# Mutating an antibody Fv against a DUF1737 protein

The starting design was an antibody Fv of 224 residues, modelled against a DUF1737 domain-containing protein from Helicobacter pullorum, with its heavy-chain loops making most of the contacts. Nothing was measured: the structures were predicted, and every effect reported here rests on a computed score for their interface.

Target sequence: MEKEETSEYKVIENFYLKLLEKEVNDILKNGYEVLGGISICQYDGIFPNHKILYAQAMIKRIKNGNE

Starting design: VH: EVQLVQSGAEVKKPGESLKISCKGSGYLFLSFFIHWVRQAPGQRLEWMGSIYPYDRATAYNQKFKDRFVFSLDTSVSTAYLQISSLKAEDTAVYYCARLKIPPKNYWGQGTTVTVSS VL: DIQMTQSPSSVSASVGDRVTITCSASQGISSYLNWYQQKPGKAPKLLIYHVSSLQSGVPSRFSGSGSGTDFTLTISSLQPEDFATYYCQYLGSTGVTFGGGTKLEIK

Predicted complex (target, then binder):
Amino acid sequence: MEKEETSEYKVIENFYLKLLEKEVNDILKNGYEVLGGISICQYDGIFPNHKILYAQAMIKRIKNGNE
Amino acid sequence: EVQLVQSGAEVKKPGESLKISCKGSGYLFLSFFIHWVRQAPGQRLEWMGSIYPYDRATAYNQKFKDRFVFSLDTSVSTAYLQISSLKAEDTAVYYCARLKIPPKNYWGQGTTVTVSS
Amino acid sequence: DIQMTQSPSSVSASVGDRVTITCSASQGISSYLNWYQQKPGKAPKLLIYHVSSLQSGVPSRFSGSGSGTDFTLTISSLQPEDFATYYCQYLGSTGVTFGGGTKLEIK
């Protein structure tokens, strides 16, 4: 039988692409990988620079059972 | 590891001013709102407002838009709460916090302020 | 402005009891409701986020439920270390609101 794998899924988001990039790079150090490209959406914020939200999905593959 | 470390307790007289510091470490300080929360003795938690370190975007709870000023020194990853013209009712514990959820939520240890004659 | 009404304001219960605390918002807040535990002299500790998600390291006897304007924190089997004050919190895009708190006393 094939072993079941589980994953930890995390979304990193920020108003600034530069800050998203820095946070993603930190998360990569913790065994995560990027999952797909960056998503961009409108954000209903009150400040002019908080109107666009950038997001990056991250995934960490965790094997159940033995190694 | 993420930490928010606040300056020590203050004992002040009415009419004086004070400045509480909140030093963040172990995370990208610029990337997260810093919130300020007050708790008077025996009372509920009160949100005072927030500041976003990267662009300094600042929101105050309407109750606290007079005499209370948020500021930053990003070169040392530190947020400040300045209170001017202190009154007895400013006696409280003041917290800084990184409240973004999920998954991580972090609070400073609190700064006890006592204002008495 | 969103108001959070929390009840009861205090409760006295025995170890092993099931305790329920409610929180009502003045208008719909979707799933932006969190629960905190605060012990005397300590900063609040996050228990539940987004209505029902358990924070890492929090015992499974704590659970959250609700939707719209009415929300509940449940402790399924009260333990001695659960003596504390509990707060609900709305964490919105424009501001934060805390409930009035519920003081839980253990007999």

Heavy- and light-chain residues carry the prefixes H: and L:, and target residues have none. Numbering is sequential along each chain and follows no antibody scheme.

H:Phe33 in CDR-H1 and H:Tyr52 and H:Tyr54 in CDR-H2 covered a patch formed by the loop residues Phe15, Tyr16 and His50 and by Leu19 on a helix. H:Asp55 hydrogen-bonded to Tyr16 and His50, and H:Ala57 rested on Phe47. Around this centre, H:Leu28 lay along the helix at Lys22 and Glu23, H:Lys100 formed a salt bridge with the strand residue Glu13, and CDR-L3 touched Tyr43 and Ile46.

Each step mutated the working design, the best found up to that point, and was compared with it.

## The aromatic patch and its rim

Step 1 made the mutation H:F33H, which scored below the starting design. H:Phe33 had packed against Phe15 and His50, whereas the variant could not be placed on the target with confidence. Histidine keeps a flat ring but is smaller and more polar, so it probably suited this largely nonpolar contact less well.

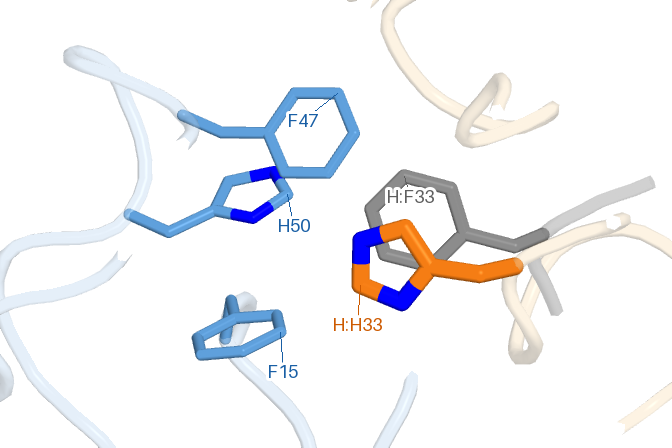
H:F33H beside Phe15, Phe47 and His50, with the old side chain in gray, the new one in orange and target residues in blue. Dashes in these pictures mark polar contacts in a single prediction; some don't hold up in repeat predictions, and the text doesn't count them.

Step 2 combined H:Y54W and H:A57M in CDR-H2, and the modelled interface deteriorated. H:Tyr54 had lain on Tyr16 and Leu19, and H:Ala57 on Phe47. Both replacements add bulk and may have crowded the loop, but with no reliable model of the complex, neither could be singled out.

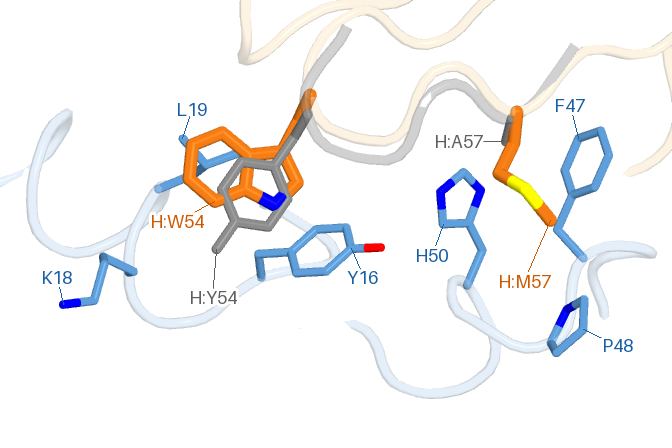
H:Y54W and H:A57M with Tyr16, Leu19, Phe47 and His50.

In step 3, H:F32H together with L:T94G scored above the starting design and became the working design. H:His32 only grazed Glu23, as the phenylalanine had, and L:Gly94 gave up most of the threonine's contact with Ile46. The gains lay elsewhere, with H:Ser31 now meeting Leu19 and H:Phe33 reaching Phe47. The Fv may have settled differently on the target, though either mutation could have caused that.

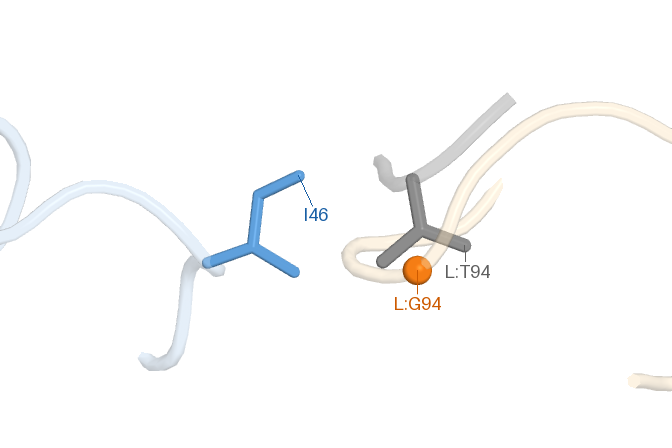
L:T94G next to Ile46.

## CDR-H1 and CDR-H2 around Phe15, Leu19 and Phe47

Step 4 paired H:Y52F with H:A57L, and the result fell below the working design. Without its hydroxyl, H:Phe52 lost the hydrogen bond to Asn14, but it stayed on Phe15, Tyr16 and His50 and added Leu19. H:Leu57 kept Phe47 and extended to Asn49. H:Leu28 picked up Glu23, while H:Ser31 left Leu19. The extra packing did not yield a better interface, and this pair alone could not show why.

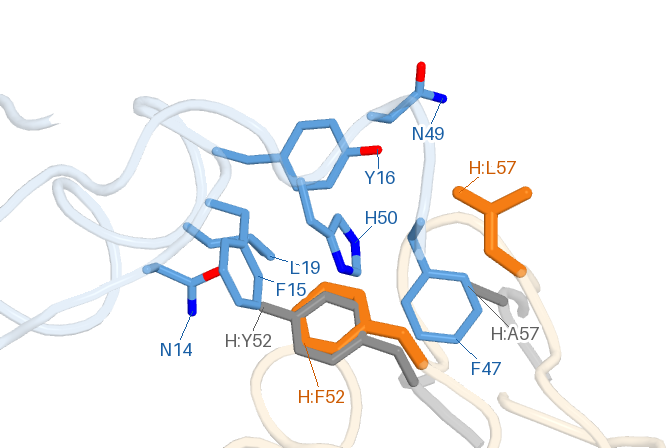
H:Y52F and H:A57L among Asn14, Phe15, Tyr16, Leu19, Phe47 and Asn49.

With H:Y52R in step 5, the modelled interface deteriorated sharply. The tyrosine had sat against Phe15, Tyr16 and His50, and the arginine variant had no dependable placement. Arginine can stack on aromatic rings, but here a flexible, charged side chain probably filled the space poorly and was costly to shield from water.

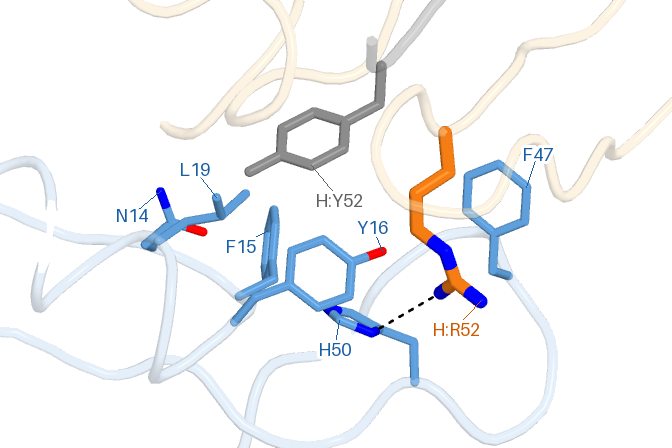
H:Y52R with Asn14, Phe15, Tyr16 and His50.

H:S31D, in step 6, scored far below the working design. H:Ser31 had packed on Leu19, and with aspartate the position of the Fv became uncertain. A likely reason is that the mutation put a negative charge against a leucine and near two acidic residues, Glu13 and Glu23.

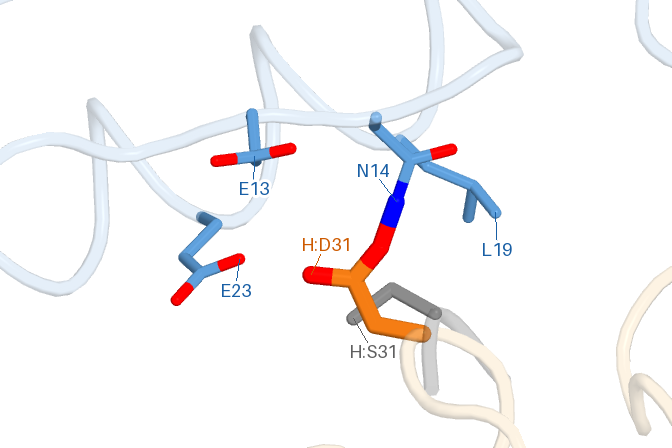
H:S31D near Glu13, Asn14, Leu19 and Glu23.

Step 7 introduced H:F33R and H:A57S, and the score dropped a long way. H:Phe33 had bridged Phe15, Phe47 and His50, with H:Ala57 also on Phe47, and no convincing complex was predicted after the change. Both mutations brought polar groups to an aromatic surface. The arginine is the more drastic substitution, but its share was not isolated.

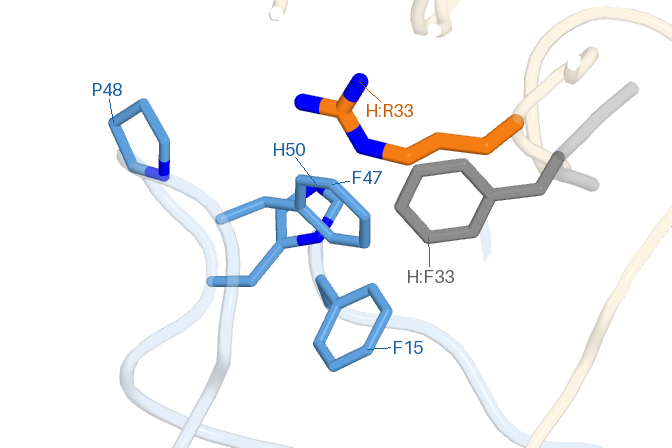
H:F33R facing Phe15, Phe47 and His50.

The modelled interface also deteriorated in step 8, with H:F33I and H:A59M. H:Ile33 kept Phe47 and touched Ile46 but no longer reached Phe15 or His50, while H:Met59 met Phe47 just as the alanine had. H:Tyr52 lost Phe15 too, H:Ser31 lost Leu19, and L:Ser93 lost a hydrogen bond to the Asp44 backbone. This suggests that a branched hydrophobic side chain cannot replace the ring at H:33, although the methionine may have contributed.

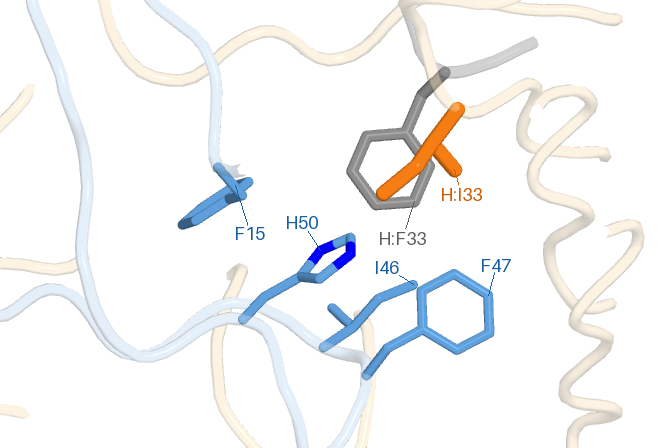
H:F33I with Phe15, Ile46, Phe47 and His50.

Step 9 tried H:Y52F alone, and it scored above the working design and was carried forward. The ring again exchanged the Asn14 hydrogen bond for packing on Leu19 while holding Phe15, Tyr16 and His50. As before, H:Leu28 gained Glu23 and H:Ser31 left Leu19. A hydroxyl must shed water to enter an interface, and its one hydrogen bond may not have repaid that cost.

This also clarified step 4, which differed only by H:A57L. The leucine had turned a gain into a loss, perhaps because there was little room beside Phe47.

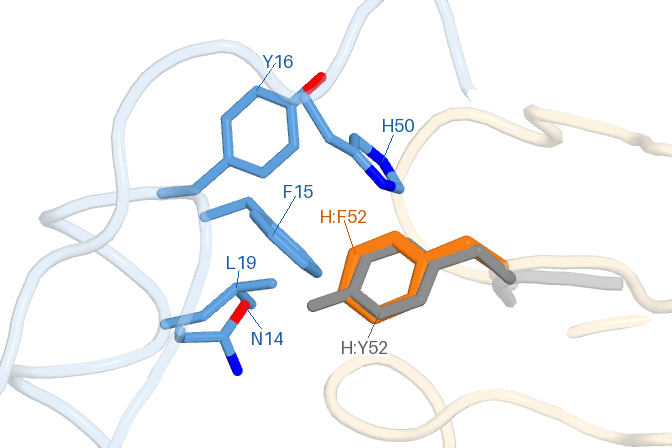
H:Y52F among Asn14, Phe15, Tyr16, Leu19 and His50.

## The helix face and the CDR3 loops

Step 10, H:L28I, scored level with the working design and was not kept. Isoleucine lay against Lys22 and Glu23 as leucine had, so the different branching seemed to matter little. A new contact between the framework residue H:Trp47 and Ile46 brought no evident benefit.

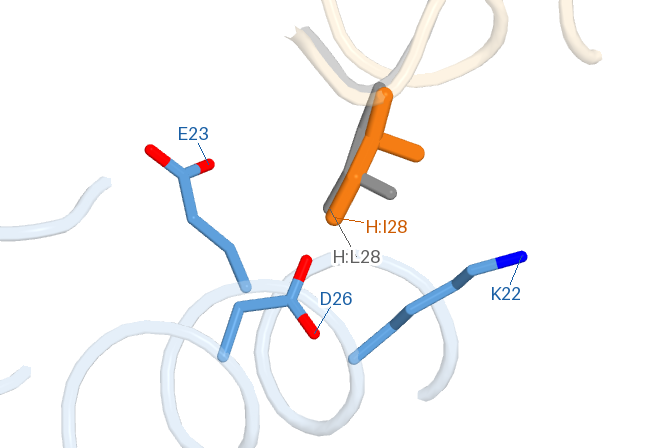
H:L28I beside Lys22, Glu23 and Asp26.

H:L28Q in step 11 likewise left the modelled interface about as good as before, and leucine stayed. Glutamine traded the packing on Lys22 and Glu23 for a hydrogen bond to Asp26, further along the helix. Charged residues offer both aliphatic stems and polar tips, which may be why either kind of partner served.

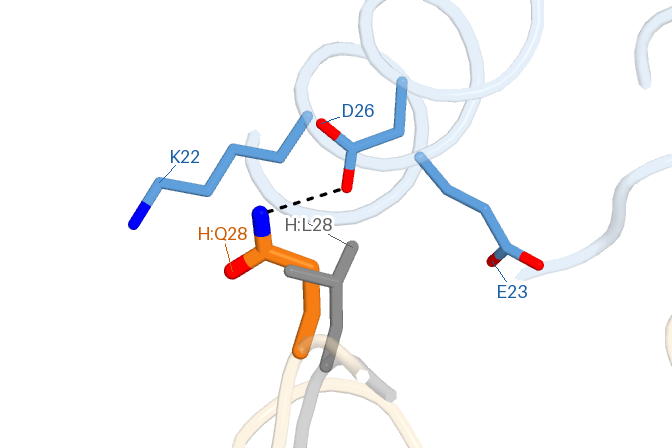
H:L28Q with Lys22, Glu23 and Asp26.

Step 12 joined H:I101H in CDR-H3 to L:S93K in CDR-L3, with no appreciable change in score. H:Ile101 had made no lasting contact, and the histidine only brushed Glu13. L:Ser93 had packed on Tyr43 and shared a backbone-to-backbone hydrogen bond with Ile46, whereas L:Lys93 packed on Asp44 and formed a salt bridge with it. Meanwhile H:Lys100 lost its salt bridge to Glu13. Gains and losses may have cancelled, and neither mutation was retained.

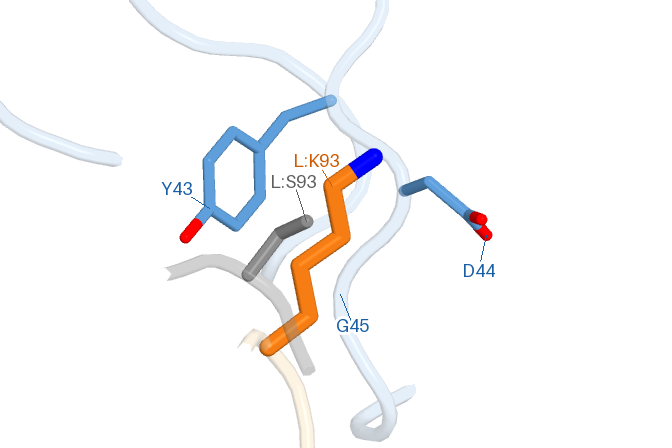
L:S93K near Tyr43, Asp44 and Gly45.

In step 13, H:S31N and H:H32F improved the modelled interface, and both entered the working design. H:Asn31 kept the backbone hydrogen bond that the serine had by then made to Asn14. It also packed on Leu19 and hydrogen-bonded to the Leu19 backbone and to Glu23. H:Phe32, the original residue restored, hardly touched Glu23, like the histidine before it. H:Lys100 swapped its salt bridge for a hydrogen bond to the Glu13 backbone.

The new contacts point to the asparagine, although it was not tested alone. Its neutral amide can donate hydrogen bonds, whereas the similarly sized aspartate of step 6 can only accept them and would be expected to repel Glu23.

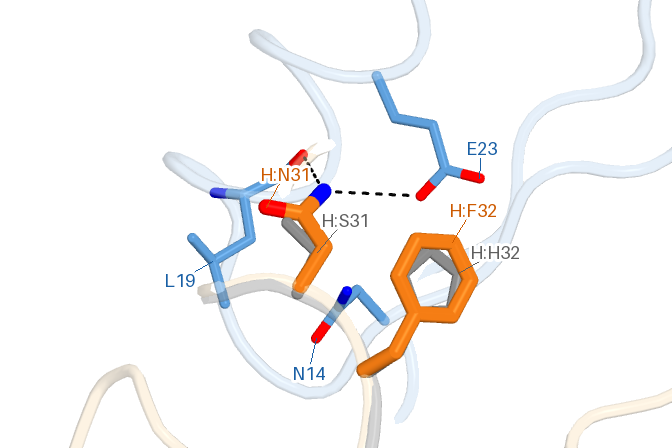
H:S31N and H:H32F with Asn14, Leu19 and Glu23.

## The central rings and CDR-L3

Step 14 made H:F52G and H:Y54K, which scored far below the working design. The two rings had together covered Phe15, Tyr16, Leu19 and His50, and without them the prediction gave no trustworthy arrangement. Glycine presumably left a cavity, while lysine offered a flexible, charged chain in place of a flat surface. Their separate effects remained unknown.

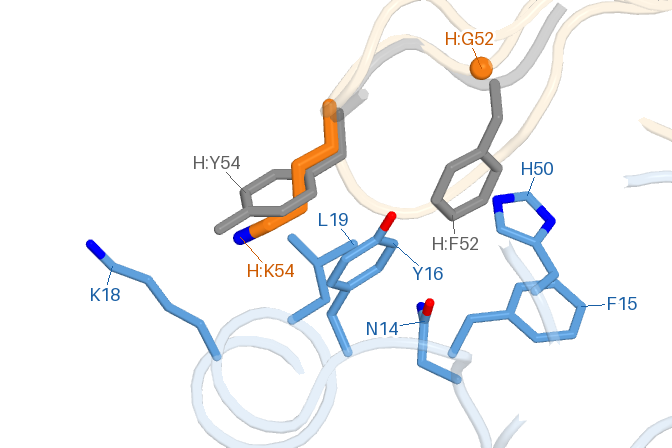
H:F52G and H:Y54K, with the variant laid onto the earlier design's pose, near Phe15, Tyr16, Leu19 and His50.

L:S93K on its own, in step 15, scored about the same as the working design, so serine remained. The lysine again formed a salt bridge with Asp44 in place of the Tyr43 packing and the Ile46 backbone hydrogen bond. Salt bridges near the edge of an interface compete with water, and this one apparently did no more than replace what was lost.

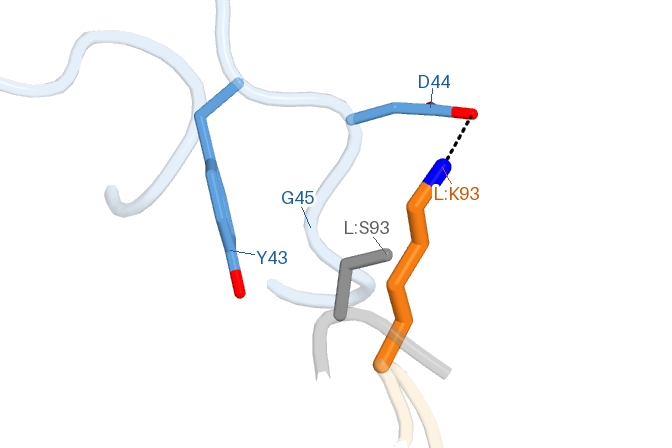
L:S93K beside Tyr43 and Asp44.

Step 16 combined H:F33R with L:G92I, and the modelled interface deteriorated severely. H:Phe33 had contacted Phe15, Phe47 and His50, while L:Gly92 had only skimmed Tyr43. The variant could not be positioned reliably. Arginine at H:33 had now accompanied two large losses with different partners, making it the likelier cause, though replacing a glycine may also have strained CDR-L3.

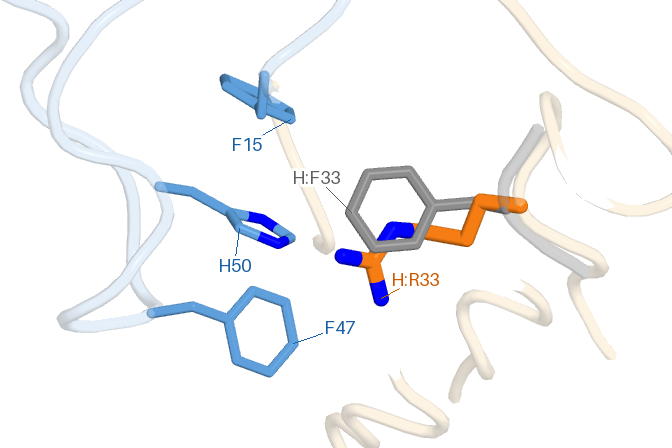
H:F33R against Phe15, Phe47 and His50.

In step 17, L:G95Y left the score essentially unchanged and was not adopted. The tyrosine packed on Ile46, which the glycine had scarcely reached. However, H:Phe33 lost Phe15 and L:Ser93 lost its backbone hydrogen bond to Ile46, so the added contact seemed to come at the expense of existing ones.

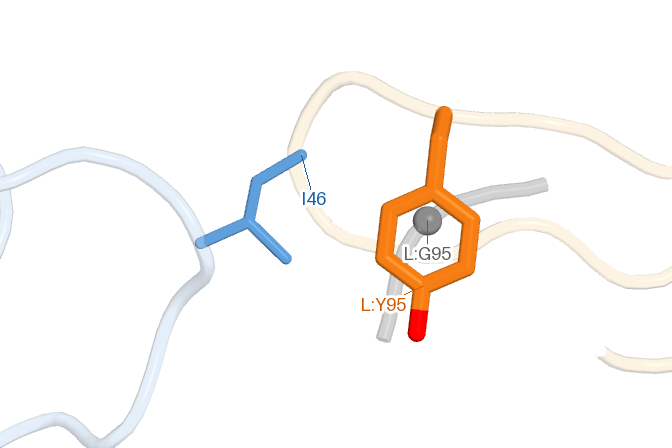
L:G95Y next to Ile46.

## What the target wants

The best design was the one from step 13, which scored far above the start and had a confidently predicted interface. It differed by H:S31N, H:Y52F and L:T94G, since H:32 had returned to phenylalanine.

Final design: VH: EVQLVQSGAEVKKPGESLKISCKGSGYLFLNFFIHWVRQAPGQRLEWMGSIFPYDRATAYNQKFKDRFVFSLDTSVSTAYLQISSLKAEDTAVYYCARLKIPPKNYWGQGTTVTVSS VL: DIQMTQSPSSVSASVGDRVTITCSASQGISSYLNWYQQKPGKAPKLLIYHVSSLQSGVPSRFSGSGSGTDFTLTISSLQPEDFATYYCQYLGSGGVTFGGGTKLEIK

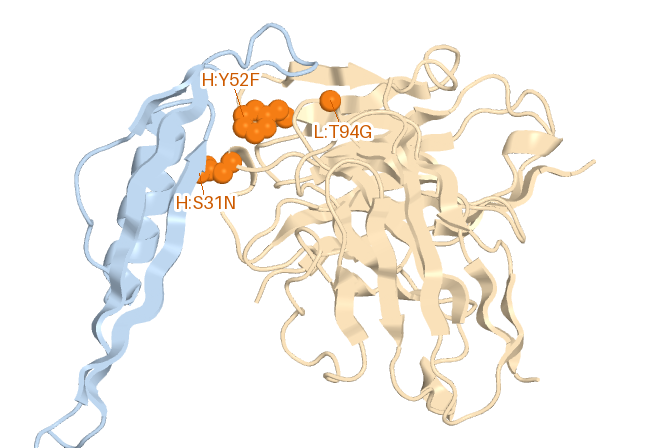
The whole final complex, with the target in pale blue, the binder in pale orange and the side chains that differ from the start as orange spheres.

The predictions favor aromatic rings over the patch of Phe15, Tyr16, Leu19, Phe47 and His50. They favor phenylalanine at H:33, and at H:52 they rank it above tyrosine and far above arginine. Tyrosine at H:54 is worth keeping, though it was only replaced in paired mutations. H:Asp55 hydrogen-bonds to Tyr16 and His50, and H:Lys100 to the Glu13 backbone, but neither was varied.

Beside the patch, the models favor a neutral hydrogen-bond donor such as asparagine at H:31, facing Leu19 and Glu23, and a small alanine at H:57 against Phe47. The rim is more tolerant: H:28 accepts leucine, isoleucine or glutamine, L:93 serine or lysine, and L:95 glycine or tyrosine, with no clear gain from switching. Glycine at L:94 belongs to the best design, though its own contribution was not isolated.

For predicted binding, the changes to avoid are removing the central rings, putting charge at H:33 or H:52, placing an acid at H:31 and adding bulk at H:57.